# Antibody variants against a DNA-binding response regulator of the OmpR family

The target was a DNA-binding response regulator of the OmpR family.

Target sequence: MPKKIIIIEDDPDILDIMTYILSDEGYEVLAATNSKPLEQVHLIEPMLILMDNRLTDGYGQDYCKQFKNNPATRRYPIVLVSASTGLERMAAESEADGYLKKPFDITELVELVKKFE

Starting antibody Fv, numbered sequentially along each chain: VH: EVQLVQSGAEVKKPGASVKVSCKASGYTFTDYYIHWVRQAPGQGLEWIGGINPNSGNTKYRQKFQGRVTMTADTSTSTVYMELSSLRSEDTAVYYCARRQRNLDYKNRTGGMDVWGQGTLVTVSS VL: DVQVTQSPSSLSASVGDRVTITCRSSQSLLIRYLGNRLSWYLHKPGKAPQLLIYEASNRASGVPDRFSGSGSGTDFTLTISSLQPEDFATYYCMQTRNHPWTFGQGTKVEIK

Backbone model:
């Protein structure tokens, strides 16, 4: 079965690029500009959730903390994506499984995702 | 020199399976996806699916899902495509082709730049 | 599924003619910063397809200058500025914007 990735990124151009790259690598990408796919995570069963920290409907670190405090969702790996200088601390405090600092190149994205295979 | 060399022509009965090999040489095998394209008699080109030899990840056109399996053997730089439950409409020339992985978008061609010579698969009773 | 449609389906031409083939996509093939996910291939009976153009307008290695590609979004053109004897073939556009990847139905260029 294809390995599924949820990408949540409110910039449609960045979302489009990430989706194209990871689809090309063979992943099934479920892309959204808001947190709505997180409501269906049990149906999707993602290998990885790539989530921008600053979203129009909230903060990725808050969604991540919510997931990690809930036994039903804590198993889903989450990587926070941000330009913020405090990203490493935010990832640690929310118990994220990793972080990706913007700007990043395509190789960084691909190699990060491969770690969750 | 960069080459993709495919296994020879096959004649099969309906319901059988076929496994076509595609051996790569002259380049770093895991730096390129391998895709499979076929052409049935009198028809155009049809994409079947592809494999990332670096990870083993595959994507297939939906109509082939459940009948096609692609695998890669990095020790021999060879990709295999197996198609099962063959029908007469599967008669076609099958091509493998490489496509550069997106390691650096500035250097990525976006196209399939080297193709194998093709393998005729004939399905008849 | 993204549909790509070529026009014309076939044409007859003489050596030295300018040939124009169009490819129209049912949705935009442009990805910002990556370009148009459209390529052109040449295919002769008994031979493997050959990449001519990638990203709508870039010639592949070894492809003569008489081949050029243009267009963006949904409308694309392959031009052969002065047709040569080796150019009689079937030409395909292919989109790689979305899976499944799809080819146009082909344009056969025949000697007049």
């Amino acid at each position: 079965m294809p390995k599924k990735i949820i990408i949540i990124e409110d910039d449609p151009d960045i979302l489009d690029i990430m989706t194209y790259i990871l689809s090309d690598e063979g992943y099934e990408v479920l892309a959204a500009t808001n947190s709505k796919p997180l409501e269906q995570v049990h149906l999707i069963e993602p290998m990885l959730i790539l989530m921008d920290n600053r979203l129009t409907d909230g903060y990725g670190q808050d969604y991540c903390k919510q997931f990690k405090n809930n036994p039903a969702t804590r198993r889903y790996p989450i990587v926070l994506v941000s330009a913020s200088t405090g990203l490493e601390r935010m990832a640690a405090e929310s118990e994220a499984d990793g972080y990706l600092k913007k700007p990043f190149d395509i190789t960084e994205l691909v190699e990060l995702v491969k770690k969750f295979e | 020199e960069v080459q993709l060399v495919q296994s020879g022509a096959e004649v099969k009965k309906p319901g059988a399976s076929v496994k076509v090999s595609c051996k790569a040489s002259g380049y770093t095998f895991t730096d390129y996806y391998i895709h499979w394209v076929r052409q049935a008699p009198g028809q155009g080109l049809e994409w079947i699916g592809g494999i990332n030899p670096n990870s083993g990840n595959t994507k297939y056109r939906q109509k082939f899902q459940g009948r096609v399996t692609m695998t890669a053997d990095t020790s021999t730089s060879t990709v295999y495509m197996e198609l099962s439950s063959l029908r007469s409409e599967d008669t076609a020339v099958y091509y493998c082709a490489r496509r550069q992985r997106n390691l650096d978008y500035k250097n990525r061609t976006g196209g399939m730049d080297v193709w194998g010579q093709g393998t005729l698969v004939t399905v008849s009773s | 599924d993204v549909q790509v449609t070529q026009s014309p389906s076939s044409l007859s031409a003489s050596v030295g003619d300018r040939v124009t083939i169009t490819c129209r996509s049912s949705q935009s093939l442009l990805i910002r910063y990556l370009g148009n996910r459209l390529s052109w291939y040449l295919h002769k009976p008994g031979k493997a397809p050959q990449l001519l153009i990638y990203e709508a307008s870039n010639r592949a290695s070894g492809v003569p200058d008489r081949f050029s590609g243009s267009g963006s979004g949904t409308d694309f053109t392959l031009t052969i500025s002065s047709l040569q004897p080796e150019d009689f073939a079937t030409y395909y556009c292919m989109q790689t914007r979305n899976h499944p990847w799809t080819f146009g139905q082909g344009t056969k260029v025949e000697i007049k």

All structures and binding outcomes described here were computed, and none was measured experimentally.

## 1. Heavy-chain N54Y and L103N

Heavy-chain N54Y and L103N left computed binding about level with the starting design, which remained the reference. In CDR-H2, N54 had only grazed target K114, whereas Y54 packed against it and hydrogen-bonded to target E111. In CDR-H3, a marginal contact with target T107 became a backbone hydrogen bond. These added contacts brought no evident benefit.

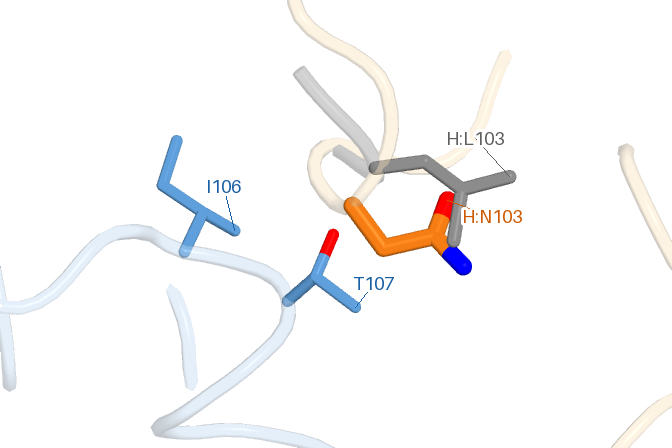
Heavy-chain L103N beside target I106 and T107, with the old side chain gray, the new one orange and target residues blue. Only one of the repeated predictions is pictured each time, with dashes for its possible hydrogen bonds; the discussion ignores those that don't recur across predictions.

## 2. Heavy-chain R108Y and light-chain L34F

With heavy-chain R108Y and light-chain L34F, computed binding went down sharply. In the reference, R108 of CDR-H3 formed a salt bridge with target D24, and L34 of CDR-L1 rested against target Y20. The design could not be placed reliably on the target, and neither mutation could be blamed individually.

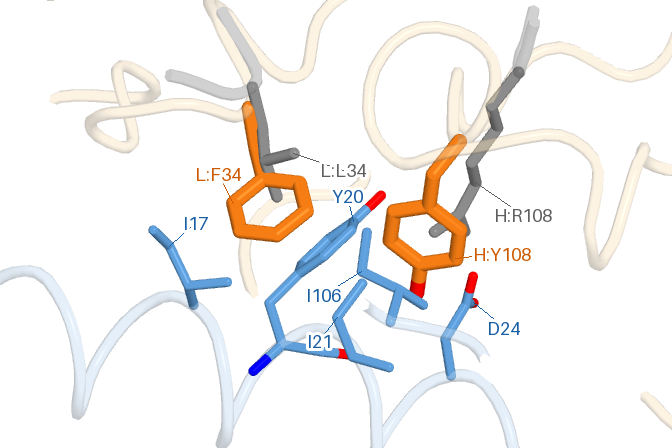
Heavy-chain R108Y and light-chain L34F overlaid on the reference pose, near target Y20, D24 and I106.

## 3. Heavy-chain N54D and L103Y

The pairing of heavy-chain N54D and L103Y was computed to be roughly neutral. D54 turned a glancing contact with target K114 into a salt bridge. Y103 reached further than leucine but only brushed target I106, T107, V110 and E111. As in design 1, engaging target K114 seemed to matter little.

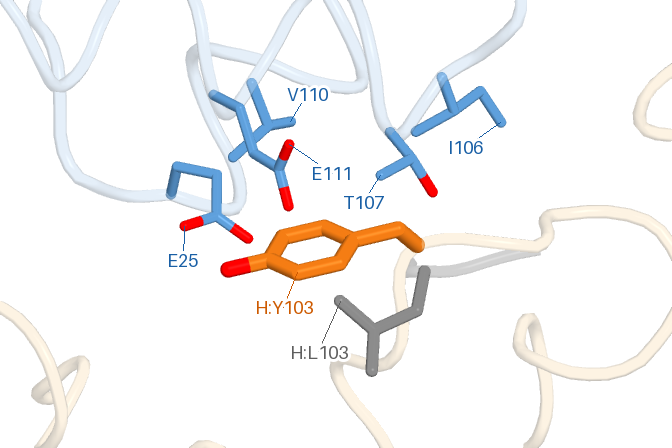
Heavy-chain L103Y near target I106, T107, V110 and E111.

## 4. Heavy-chain N57S and light-chain R37G

Heavy-chain N57S with light-chain R37G was predicted to impair binding severely. N57 of CDR-H2 had lain against target G26 and hydrogen-bonded to target E117, while R37 of CDR-L1 had both packed against and hydrogen-bonded to target Y20. Shortening these side chains plausibly removed that support, although no dependable model emerged to confirm it.

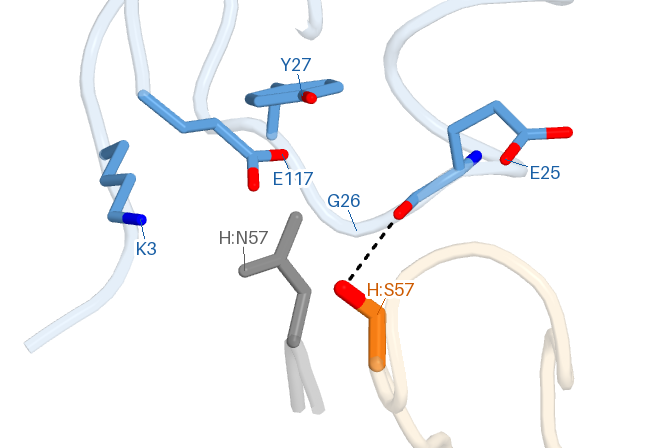
Heavy-chain N57S beside target E25, G26, Y27 and E117.

## 5. Light-chain R37L and W101N

Light-chain R37L and W101N were computed to be strongly unfavorable. Leucine could not supply the hydrogen bond that R37 made to target Y20. W101 of CDR-L3 had scarcely reached target D24, but its large ring may have supported neighboring antibody loops. The bound arrangement was uncertain, leaving both explanations open.

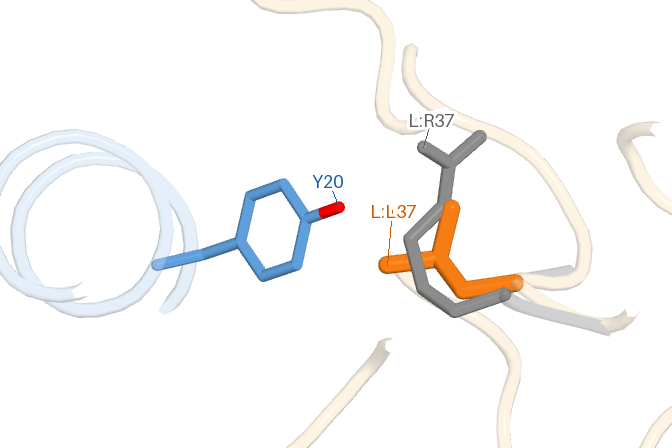
Light-chain R37L superimposed on the reference pose beside target Y20.

## 6. Heavy-chain Y33K and light-chain R97H

Computed binding went down with heavy-chain Y33K and light-chain R97H. The CDR-H1 tyrosine had packed against target D24 and E25 and hydrogen-bonded to the latter, while R97 of CDR-L3 had formed a salt bridge with target D16. No reliable pose was obtained. Adding positive charge near acidic residues apparently did not offset losing the ring and the arginine.

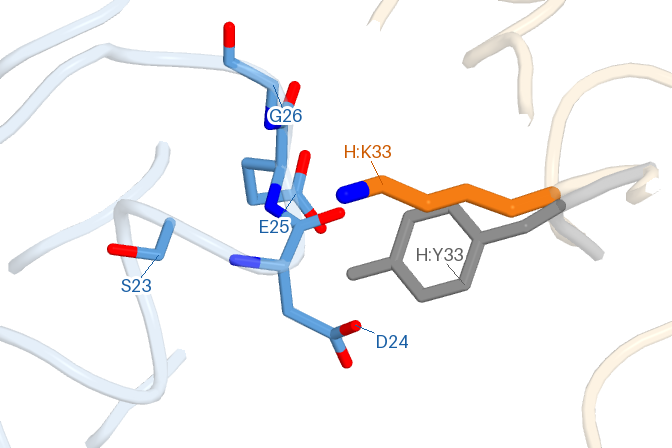
Heavy-chain Y33K overlaid on the reference pose near target D24 and E25.

## 7. Light-chain L30I and R37Y

Light-chain L30I and R37Y made little difference to computed binding and were not retained. I30, like leucine, only skirted target D16. Y37 kept the packing against target Y20 but not the hydrogen bond.

Target Y20 also lost its contacts with heavy-chain R99 and light-chain L34, while gaining heavy-chain Y105 and the backbone of light-chain T96 as partners. Heavy-chain Y105 additionally hydrogen-bonded to target D24, and light-chain Y33 left target I17. These gains and losses may have cancelled.

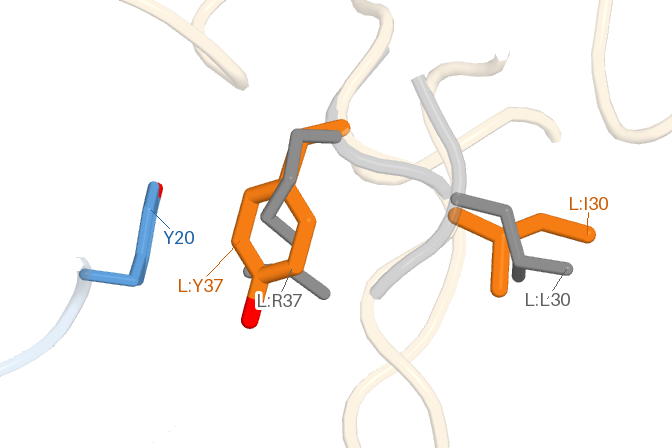
Light-chain R37Y and L30I with target Y20.

## 8. Heavy-chain N52Y and light-chain T96D

Introducing heavy-chain N52Y and light-chain T96D was predicted to impair binding greatly. N52 of CDR-H2 had hydrogen-bonded to the backbone and side chain of target E25, and T96 of CDR-L3 had lightly touched target Y20. No trustworthy complex resulted. Tyrosine may have been too bulky for the asparagine's site, or aspartate poorly suited to an already acidic surface.

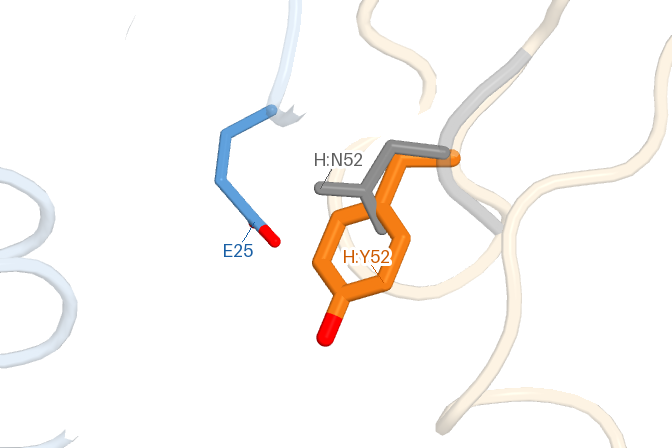
Heavy-chain N52Y placed on the reference pose beside target E25.

## 9. Heavy-chain R101K and light-chain R97E

Heavy-chain R101K and light-chain R97E sent computed binding down steeply. R101 of CDR-H3 had formed a salt bridge with target E25, as R97 had with target D16. Lysine preserved the charge with less reach, whereas glutamate reversed it. Repulsion from target D16 was therefore plausible, but the design's placement was too uncertain to show it.

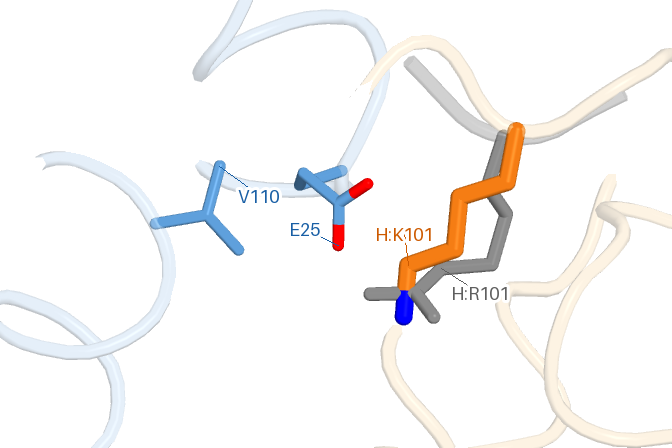
Heavy-chain R101K overlaid on the reference pose near target E25 and V110.

## 10. Heavy-chain R99H and light-chain R97H

The design carrying heavy-chain R99H and light-chain R97H was computed to be highly unfavorable. R99 of CDR-H3 had hydrogen-bonded to target Y20 and paired with target D24, while R97 had paired with target D16. Histidine, being shorter and mostly uncharged, probably could not sustain such salt bridges. No convincing binding mode was found.

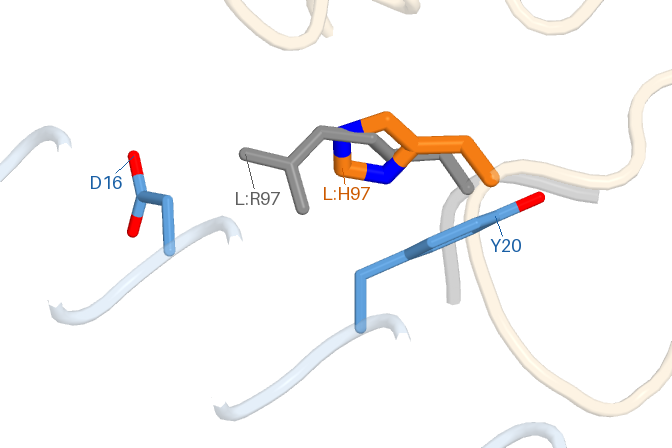
Light-chain R97H beside target D16 and Y20.

## 11. Heavy-chain Y33K and light-chain Y33V

When heavy-chain Y33K was combined with light-chain Y33V, computed binding went far down. The heavy-chain ring had covered target D24 and E25, and the light-chain ring, in CDR-L1, had leaned on target I17. The new contacts could not be established, but lost aromatic packing was a reasonable explanation, consistent with design 6.

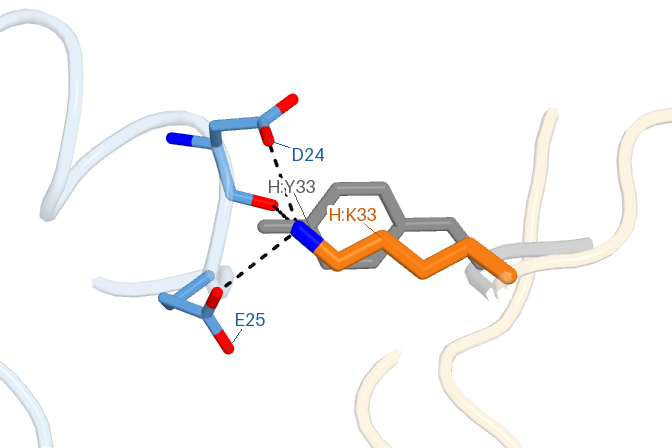
Heavy-chain Y33K next to target D24 and E25.

## 12. Heavy-chain N52K and N57E

Heavy-chain N52K and N57E were predicted to impair binding. The asparagines had hydrogen-bonded to target E25 and E117, respectively, and their longer, charged replacements yielded no well-defined pose. Together with design 8, this suggested that compact amides suited this part of CDR-H2.

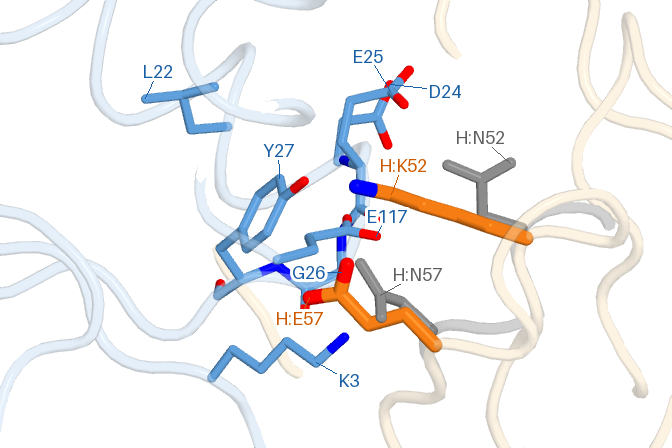
Heavy-chain N52K and N57E superimposed on the reference pose near target E25, G26 and E117.

## 13. Heavy-chain L103Y and R108K

Computed binding held about steady with heavy-chain L103Y and R108K, so the starting design remained the reference. Y103 packed against target T107 and V110 and made a backbone hydrogen bond to the former, where leucine had made little contact. K108 lost the salt bridge to target D24 and found no stable partner. Heavy-chain Y33 gained a hydrogen bond to that aspartate, and light-chain H99 left target S23. The R108 salt bridge thus appeared dispensable in this setting.

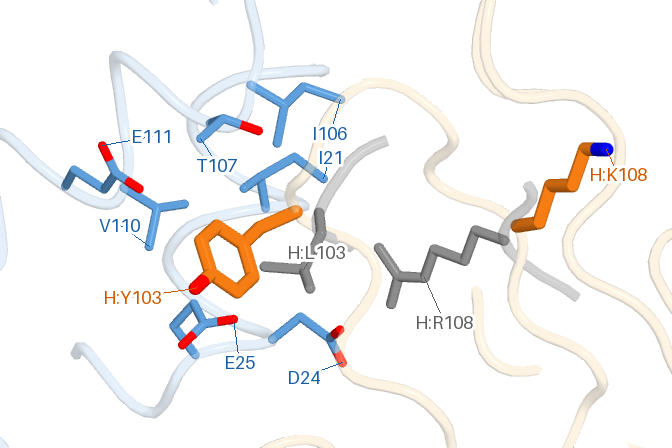
Heavy-chain L103Y and R108K with target D24, I106, T107 and V110.

## 14. Heavy-chain Y105I and R108Y

Heavy-chain Y105I and R108Y were predicted to improve binding, and this design became the reference. I105 maintained the packing against target I106. Y108 exchanged the salt bridge to target D24 for a hydrogen bond and packed against target Y20, I21, D24 and I106. Target Y20 now hydrogen-bonded to the backbone of light-chain T96 instead of heavy-chain R99.

Tyrosine seemed well matched to a hydrophobic patch bordered by an aspartate. However, R108Y had also been part of the unfavorable design 2, so any benefit may have depended on the smaller heavy-chain I105 or on keeping light-chain L34.

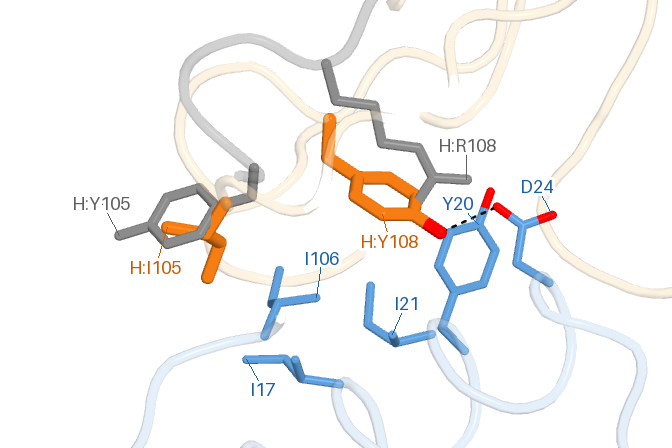
Heavy-chain Y105I and R108Y among target I17, Y20, I21, D24 and I106.

## 15. Heavy-chain L103I and light-chain L34F

Against the new reference, heavy-chain L103I and light-chain L34F were computed to be very unfavorable. L103 had by now settled against target I106, T107 and V110, with a backbone hydrogen bond to the threonine, and L34 still contacted target Y20. The design gave no credible pose. Both designs containing L34F fared badly, hinting at crowding near target Y20, although isoleucine's branching could also have disturbed CDR-H3.

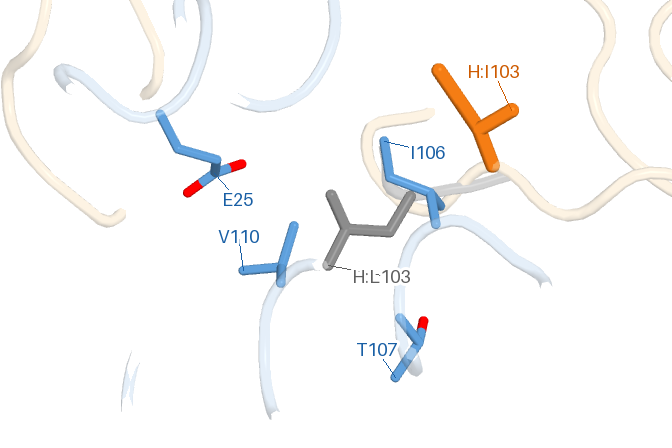
Heavy-chain L103I near target I106, T107 and V110.

## 16. Heavy-chain Y33F and light-chain R32K

Computed binding went up with heavy-chain Y33F and light-chain R32K, and both were carried into the reference. F33 gave up the hydrogen bond to target E25 but stayed packed against target D24 and E25, suggesting that the ring mattered more than the hydroxyl. In CDR-L1, K32 retained the salt bridge with target D13 and also packed against it. The contribution of each mutation was not isolated.

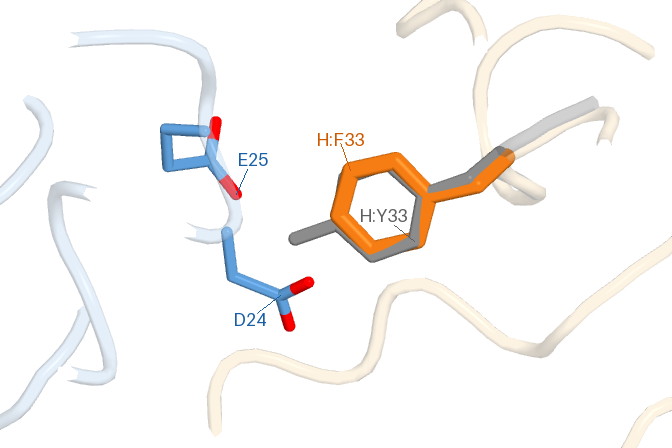
Heavy-chain Y33F beside target D24 and E25.

## 17. Heavy-chain N57S and Y108R

Heavy-chain N57S and Y108R were predicted to impair binding severely and were not kept. S57 still lay against target G26 but lost asparagine's hydrogen bond to the backbone of target E25, which heavy-chain N52 took over. R108 made no lasting target contact in place of tyrosine's broad packing, and heavy-chain L103 came away from target I106. Losing the ring probably contributed, although N57S had also featured in the unfavorable design 4.

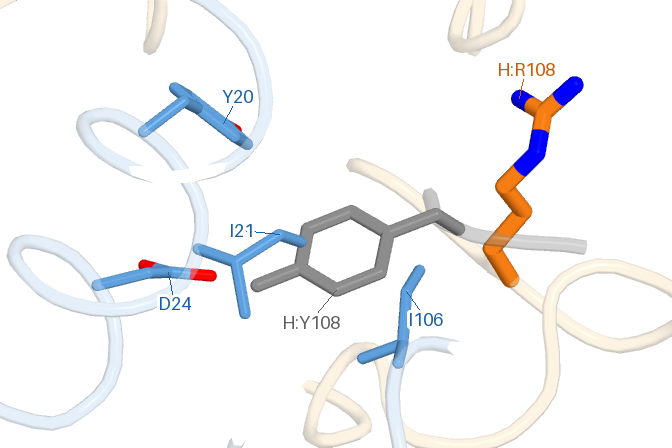
Heavy-chain Y108R with target Y20, I21, D24 and I106.

## The final design and the target's preferences

Design 16 ranked best, with computed binding far above that of the start. It carried heavy-chain Y33F, Y105I and R108Y and light-chain R32K.

Final sequence: VH: EVQLVQSGAEVKKPGASVKVSCKASGYTFTDYFIHWVRQAPGQGLEWIGGINPNSGNTKYRQKFQGRVTMTADTSTSTVYMELSSLRSEDTAVYYCARRQRNLDIKNYTGGMDVWGQGTLVTVSS VL: DVQVTQSPSSLSASVGDRVTITCRSSQSLLIKYLGNRLSWYLHKPGKAPQLLIYEASNRASGVPDRFSGSGSGTDFTLTISSLQPEDFATYYCMQTRNHPWTFGQGTKVEIK

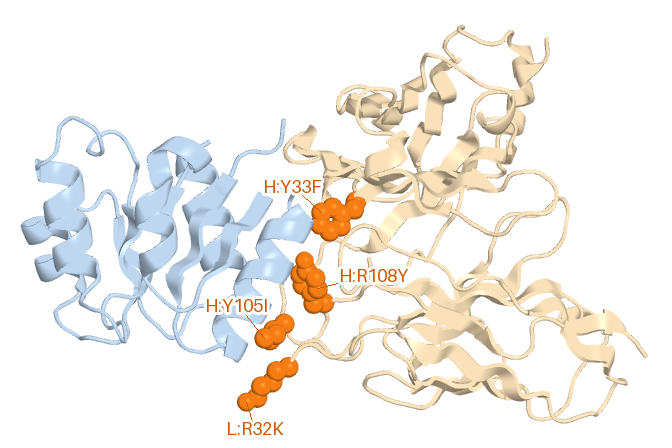
The final complex, with the target pale blue, the antibody pale orange and side chains that differ from the start as orange spheres.

The predictions favored hydrophobic packing combined with positive charge opposite the target's acidic helix. On the heavy chain, this meant tyrosine at 108 against target Y20, I21, D24 and I106, aliphatic residues at 103 and 105 around target I106, and an aromatic ring at 33 over target D24 and E25. Light-chain I31, L34, R37 and the T96 backbone surrounded target Y20, while light-chain Y33 covered target I17. Heavy-chain R99 and R101 paired with target D24 and E25, and light-chain K32 and R97 with target D13 and D16. Heavy-chain N52, N57 and K59 supplied hydrogen bonds along target E25 to Y27.

The predictions disfavored designs that replaced salt-bridging arginines with histidine or glutamate, removed the ring at heavy-chain 33 or 108, or altered heavy-chain N52 or N57. The same held for phenylalanine at light-chain 34 and for glycine or leucine at light-chain 37, where tyrosine was tolerated. Because every design changed two positions, these preferences remained inferences from paired mutations.